The target is a GNAT family acetyltransferase from Cyanobacteriota.

Target sequence: MHLQPIQSGHLRECSNLFVSVFSNPPWNETWKQEVALRRLKDCYNTPGSYGIVAIAENKIFGFAIGYAEAWHTDKHFYLKEMCVQSTNQRSGIGTQIMDVLHQDLASKGISMIYLLTMRDSPAAAFYEKCGFSNHPKITMMLKTA

Starting minibinder: MYAEELSELLKDPNYTYEKVMEVFEKWGKEVRENGLYDDYITQSPEGDVEFFLRKYLEEKKRQ

The predicted pose of the binder on its target:
Amino acid sequence: MHLQPIQSGHLRECSNLFVSVFSNPPWNETWKQEVALRRLKDCYNTPGSYGIVAIAENKIFGFAIGYAEAWHTDKHFYLKEMCVQSTNQRSGIGTQIMDVLHQDLASKGISMIYLLTMRDSPAAAFYEKCGFSNHPKITMMLKTA
Amino acid sequence: MYAEELSELLKDPNYTYEKVMEVFEKWGKEVRENGLYDDYITQSPEGDVEFFLRKYLEEKKRQ
Repeated sequence: MHLQPIQSGHLRECSNLFVSVFSNPPWNETWKQEVALRRLKDCYNTPGSYGIVAIAENKIFGFAIGYAEAWHTDKHFYLKEMCVQSTNQRSGIGTQIMDVLHQDLASKGISMIYLLTMRDSPAAAFYEKCGFSNHPKITMMLKTA
Repeated sequence: MYAEELSELLKDPNYTYEKVMEVFEKWGKEVRENGLYDDYITQSPEGDVEFFLRKYLEEKKRQ
């Protein structure tokens, strides 16, 4: 398994992986491939974008992608998307991706990584193990258009 | 497991968002207690959130 920076040539396979993961229970979603690809391309083309792909045998088994933003004294990274192939979950690939991502971001002057996830969910447990914690007061607010 | 339980729950036309969240939270508890961190949960952070936002809004439309 080789972990390396995501490049534009990886994006279609990453989008296929995303669609595959969300087509399984409990999601059972039917994403159009081009919509998933556009979502990843838009992230990749955001200034400050960065990501990691996990590759073995010329196949992508997982990825993480997001973007950095400048703040008044440092940079913060928003982790937008992360997927691991369903048949390789529980194999440590997710942890390896997060470890490499963290090391690379630290070397780039990123002082904080943040993300959105569901409280007390399986994903939250994974990110807690990776060193993330909940902010005590910040919340998401919604308004329909 | 919990993924299949959630799939069956979501087929019930009378499911509630709160019940869906309870099952997901039980799953998270099992992951933490049994060290199953690289299970299904290495999915997209926003993908999970967007899914649950849609389910929340679908329930509100039914009310």

All structures and binding effects here are computational predictions, untested in the lab.

## Trial 1: Ala3 and Tyr40

Putting leucine in place of the binder's Ala3 and arginine in place of its Tyr40 is predicted to impair binding. Originally, Ala3 rests on target Pro25, while Tyr40 meets target Trp27 and hydrogen-bonds through its backbone to target Gln89. The mutant cannot be placed reliably, and neither mutation can be singled out.

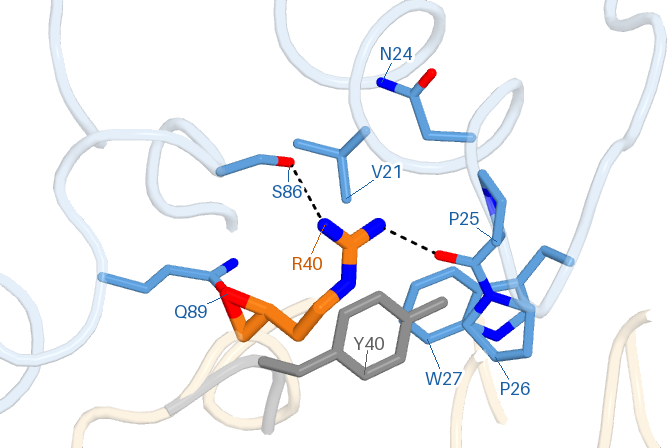
Arginine (orange) in place of Tyr40 (gray), with target residues including Trp27 and Gln89 in blue. The close-ups each come from a single predicted structure, whose polar contacts are dashed; the discussion ignores those that don't recur across predictions.

## Trial 2: Ser7

With isoleucine in place of Ser7, the modelled interface deteriorates. Serine hydrogen-bonds to target Asn28, which a hydrocarbon side chain cannot do. That may explain the loss, although the new binding geometry is uncertain.

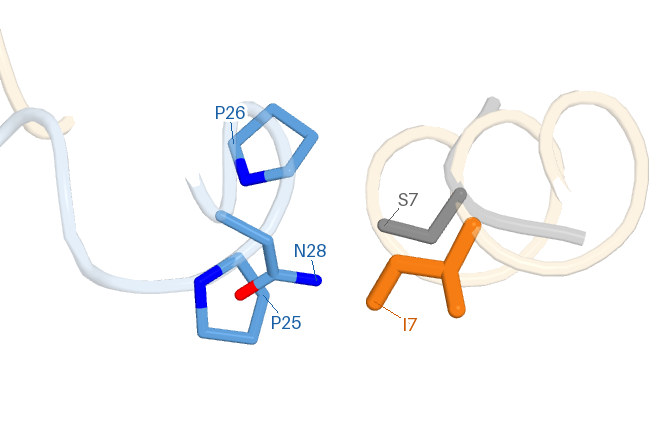
Isoleucine in place of Ser7, near target Pro25, Pro26 and Asn28.

## Trial 3: Glu25 and Val49

Proline in place of Glu25, with alanine in place of Val49, is predicted to impair binding. Glu25 lies against target Asp120, and Val49 covers target Leu116, Thr117 and Met140. Proline could disturb the binder's second helix and alanine could leave a gap, but no dependable model confirms either.

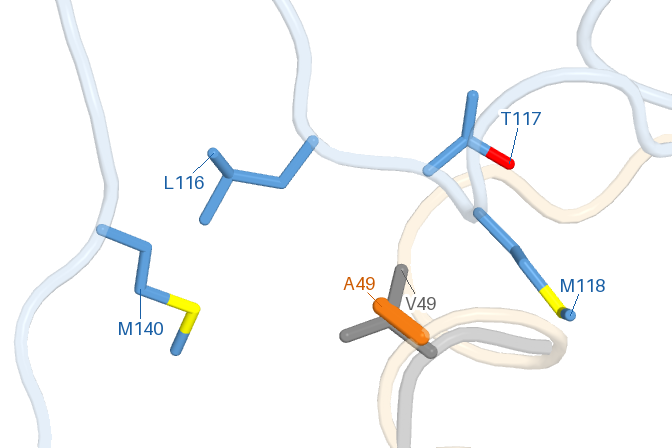
Alanine in place of Val49, near target Leu116, Thr117 and Met140.

## Trial 4: Phe24

Tyrosine in place of Phe24 is predicted to improve binding. From the second helix, phenylalanine touches target Trp27 and Pro122; tyrosine also meets target Met118 and Ser121. Its hydroxyl may suit the polar edge of this largely hydrophobic patch. This variant replaces the starting sequence as the working design.

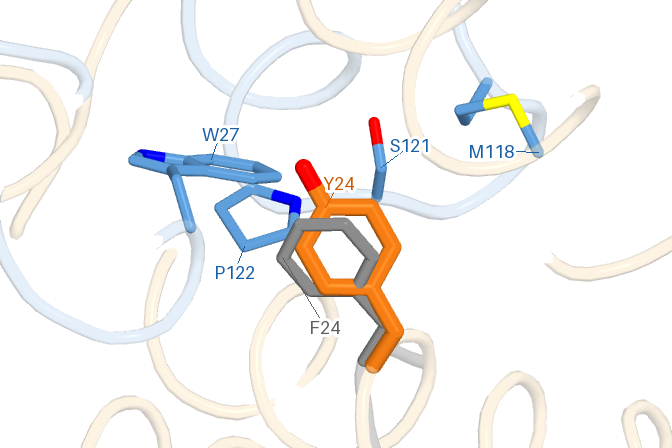
Tyrosine in place of Phe24, with target Trp27, Met118, Ser121 and Pro122.

## Trial 5: Met21

The modelled interface deteriorates with glutamate in place of Met21. Methionine in the second helix leans on target Met118, whereas glutamate finds no lasting partner, probably because its charge suits that greasy surface poorly. Binder Tyr24 and Phe52 also lose touch with target Trp27.

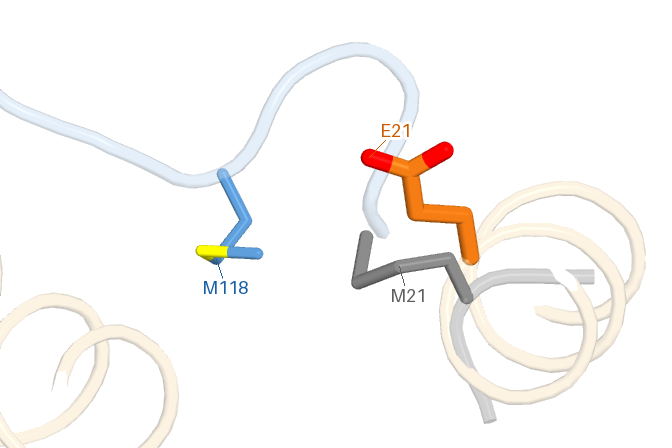
Glutamate in place of Met21, near target Met118.

## Trial 6: Phe51

Methionine in place of Phe51 is predicted to impair binding severely. The phenylalanine, in the third helix, spans target Trp27 and Glu29. Methionine keeps only the tryptophan contact, and binder Tyr24, Asp48 and Phe52 all lose theirs. A rigid ring may be what holds this cluster together.

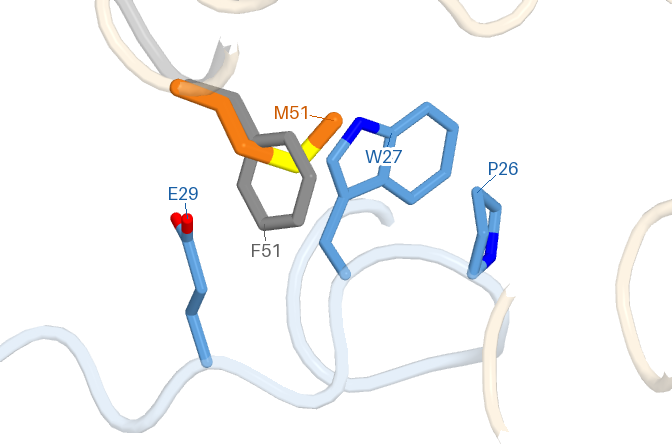
Methionine in place of Phe51, beside target Pro26, Trp27 and Glu29.

## Trial 7: Tyr17 and Tyr56

With arginine in place of Tyr17 and valine in place of Tyr56, the modelled interface deteriorates sharply. Tyr17 only grazes target Met118, and neither Tyr56 nor the replacements engage the target consistently, so direct contacts explain little. The effect may be indirect: binder Tyr24 loses target Trp27, and the binder's loop loses contacts with target Arg90.

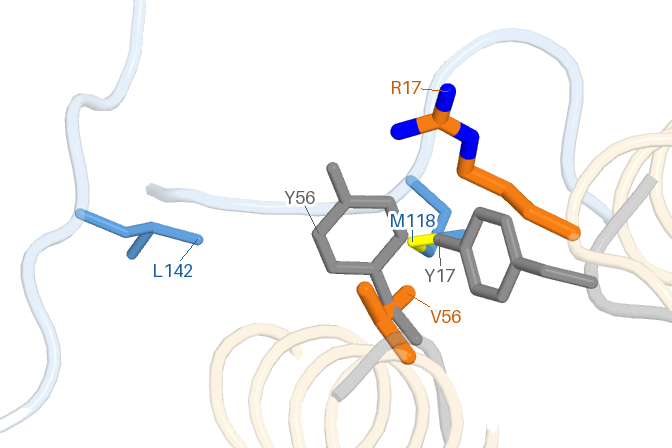
Arginine in place of Tyr17 and valine in place of Tyr56, with target Met118 and Leu142.

## Trial 8: Gln43 and Asp48

Leucine in place of Gln43, together with glutamate in place of Asp48, is predicted to improve binding greatly. In the loop, glutamine lies against target Phe126 and Tyr127; leucine sits against target Met82 and Phe126, keeping the backbone hydrogen bond to Tyr127. Glutamate, like aspartate, touches target Trp27 and Met118. Nearby, binder Thr42 gains contact with target Phe22 and a hydrogen bond to target Trp27.

Leucine plausibly suits its hydrophobic neighbours better, but the credit cannot be divided. Both mutations join Tyr24 in the working design.

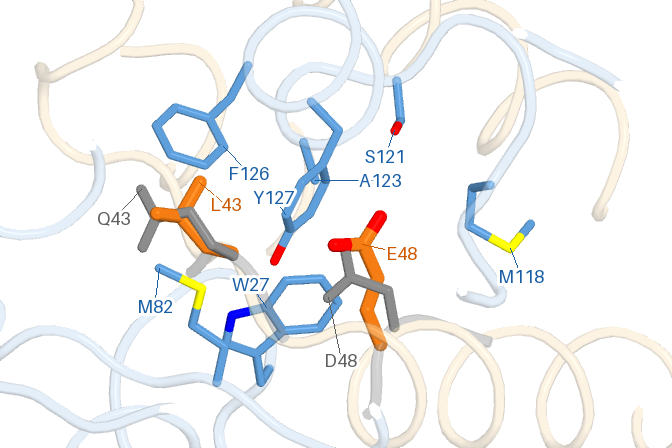
Leucine in place of Gln43 and glutamate in place of Asp48, with target Trp27, Met82, Met118 and Phe126.

## Trial 9: Glu46

Asparagine in place of Glu46 is predicted to impair binding. Near the start of the third helix, glutamate forms salt bridges with target Arg39 and Lys80. Neutral asparagine keeps the hydrogen bonds to target Tyr78 and the Lys80 backbone but loses both bridges. Binder Glu50 picks up target Arg39, apparently without making up the difference.

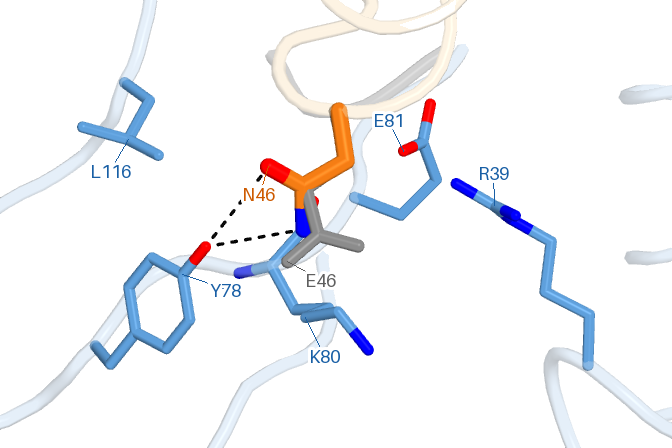
Asparagine in place of Glu46, with target Arg39, Tyr78 and Lys80.

## Trial 10: Asp38 and Leu53

Given glutamate in place of Asp38 and proline in place of Leu53, the modelled interface deteriorates badly. Aspartate only brushes the target, while glutamate hydrogen-bonds to target Gly94 and Thr95. Proline retains leucine's contact with target Leu142. These contacts suggest no loss, so the cost may come from proline straining the third helix.

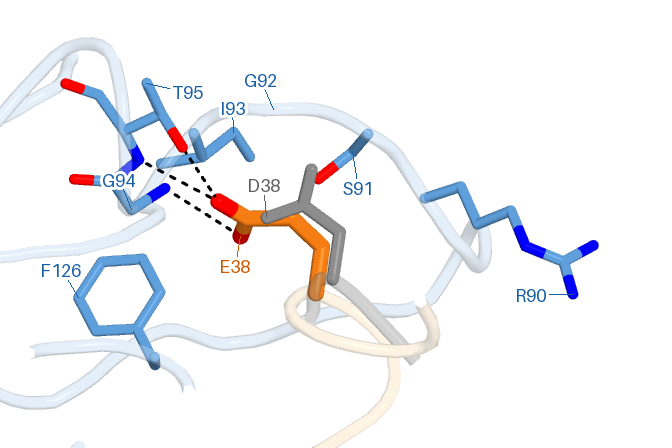
Glutamate in place of Asp38, near target Gly92, Gly94, Thr95 and Phe126.

## Trial 11: Tyr37 and Asp39

Tryptophan in place of Tyr37 and glutamine in place of Asp39 leave predicted binding essentially unchanged. In this loop, either aromatic ring covers target Ala125, Phe126 and Lys129, and neither residue at binder position 39 has a stable partner. The mutations are not carried forward.

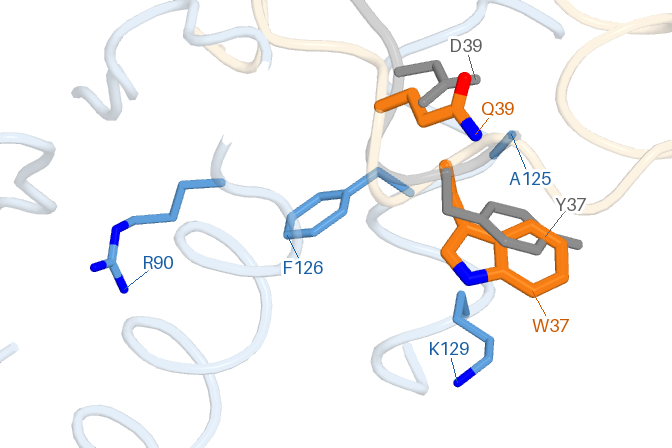
Tryptophan in place of Tyr37 and glutamine in place of Asp39, with target Arg90, Ala125, Phe126 and Lys129.

## Trial 12: Glu25 and Glu48

Combining leucine in place of Glu25 with lysine in place of Glu48 is predicted to impair binding greatly. Leucine still touches target Asp120 and removes a pairing of like charges, which ought to help. Lysine stays on target Trp27 but trades target Met118 for Phe22, while binder Thr42 loses its Phe22 contact and its hydrogen bond to that tryptophan. This rearrangement may outweigh any relief, though neither mutation is tested alone.

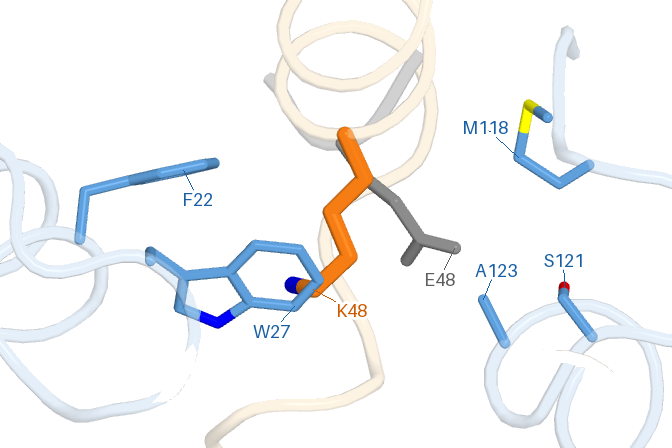
Lysine in place of Glu48, with target Phe22, Trp27 and Met118.

## Trial 13: Tyr24 and Gly47

The modelled interface deteriorates steeply with phenylalanine in place of Tyr24 and glutamine in place of Gly47. Phenylalanine keeps tyrosine's contacts here, although trial 4 favors tyrosine. Glutamine reaches target Phe18, Phe22 and Glu29, but glycine's backbone hydrogen bond to target Glu81 disappears, as does binder Thr42's bond to target Trp27. A side chain may crowd the start of the third helix.

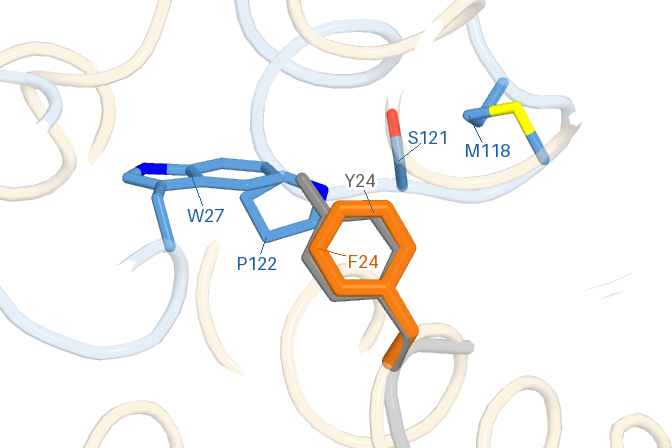
Phenylalanine in place of Tyr24, with target Trp27, Met118, Ser121 and Pro122.

## Trial 14: Asp39 and Glu46

Tryptophan in place of Asp39, paired with leucine in place of Glu46, is predicted to impair binding severely. Tryptophan gains a contact with target Arg90. Leucine gives up the salt bridges to target Arg39 and Lys80 and also the hydrogen bond to target Tyr78. Asparagine preserves that bond in trial 9, which may partly explain its milder outcome.

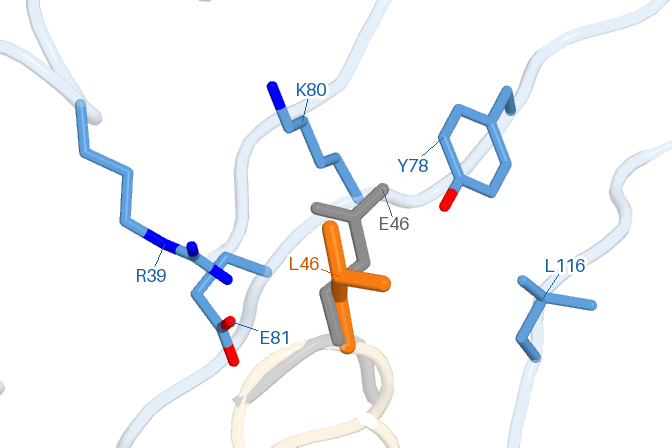
Leucine in place of Glu46, with target Arg39, Tyr78 and Lys80.

## Trial 15: Tyr17 and Val31

With phenylalanine in place of Tyr17 and proline in place of Val31, the modelled interface deteriorates greatly. Either ring merely skims target Met118. Valine nestles against target Pro122 and Ala125, and proline loses both. Lacking a backbone hydrogen-bond donor, it may also distort the second helix, making it the likelier cause.

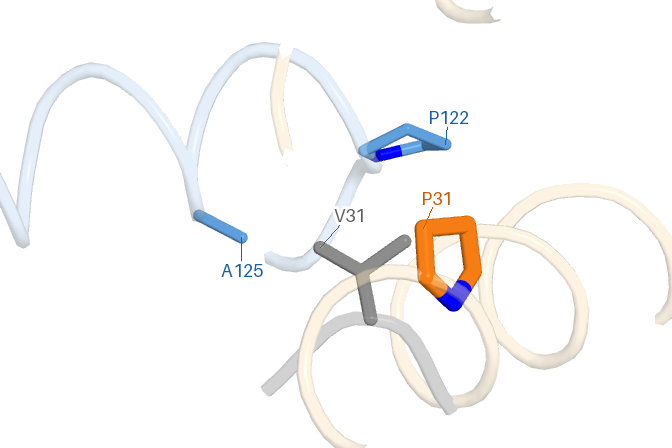
Proline in place of Val31, near target Pro122 and Ala125.

## Trial 16: Asp38 and Leu43

Predicted binding holds about level with glutamate in place of Asp38 and phenylalanine in place of Leu43. Glutamate again hydrogen-bonds to target Gly94 and Thr95, and phenylalanine adds target Val84 to leucine's contacts. Binder Thr42, however, loses its contact with target Phe22 and its bond to target Trp27, perhaps cancelling the gains. Neither mutation is kept, but tolerance of Glu38 here points toward proline as the problem in trial 10.

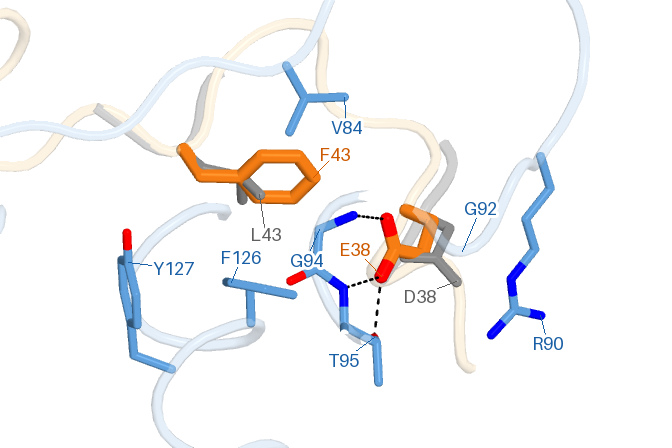
Glutamate in place of Asp38 and phenylalanine in place of Leu43, with target Val84, Gly94, Thr95 and Phe126.

## What this target wants

The best design comes from trial 8 and carries Tyr24, Leu43 and Glu48. Its interface is modelled with confidence, and it is predicted to bind far better than the starting design.

Final sequence: MYAEELSELLKDPNYTYEKVMEVYEKWGKEVRENGLYDDYITLSPEGEVEFFLRKYLEEKKRQ

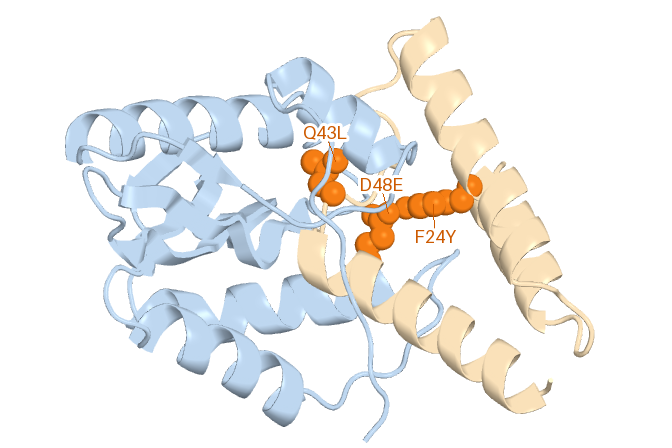
The final complex, with the target pale blue, the binder pale orange and the mutated side chains as orange spheres.

The predictions favor aromatic and hydrophobic cover around target Trp27 and Met118, supplied by binder Met21, Tyr24, Phe51 and Phe52. They also favor binder Leu43 against target Met82 and Phe126, in combination with binder Glu48. Either tyrosine or tryptophan appears acceptable at binder position 37.

Among polar contacts, the models prefer an acidic side chain at binder position 46, facing target Arg39, Tyr78 and Lys80, and a small hydrogen-bonding one at position 7, facing target Asn28.

They disfavor glutamate at binder position 21 and losing the ring at 51. Less directly, paired mutations argue against prolines within the helices, lysine at 48 and bulk at Gly47. Extra contacts alone do not ensure better predicted binding, especially when existing hydrogen bonds or salt bridges are lost along the way.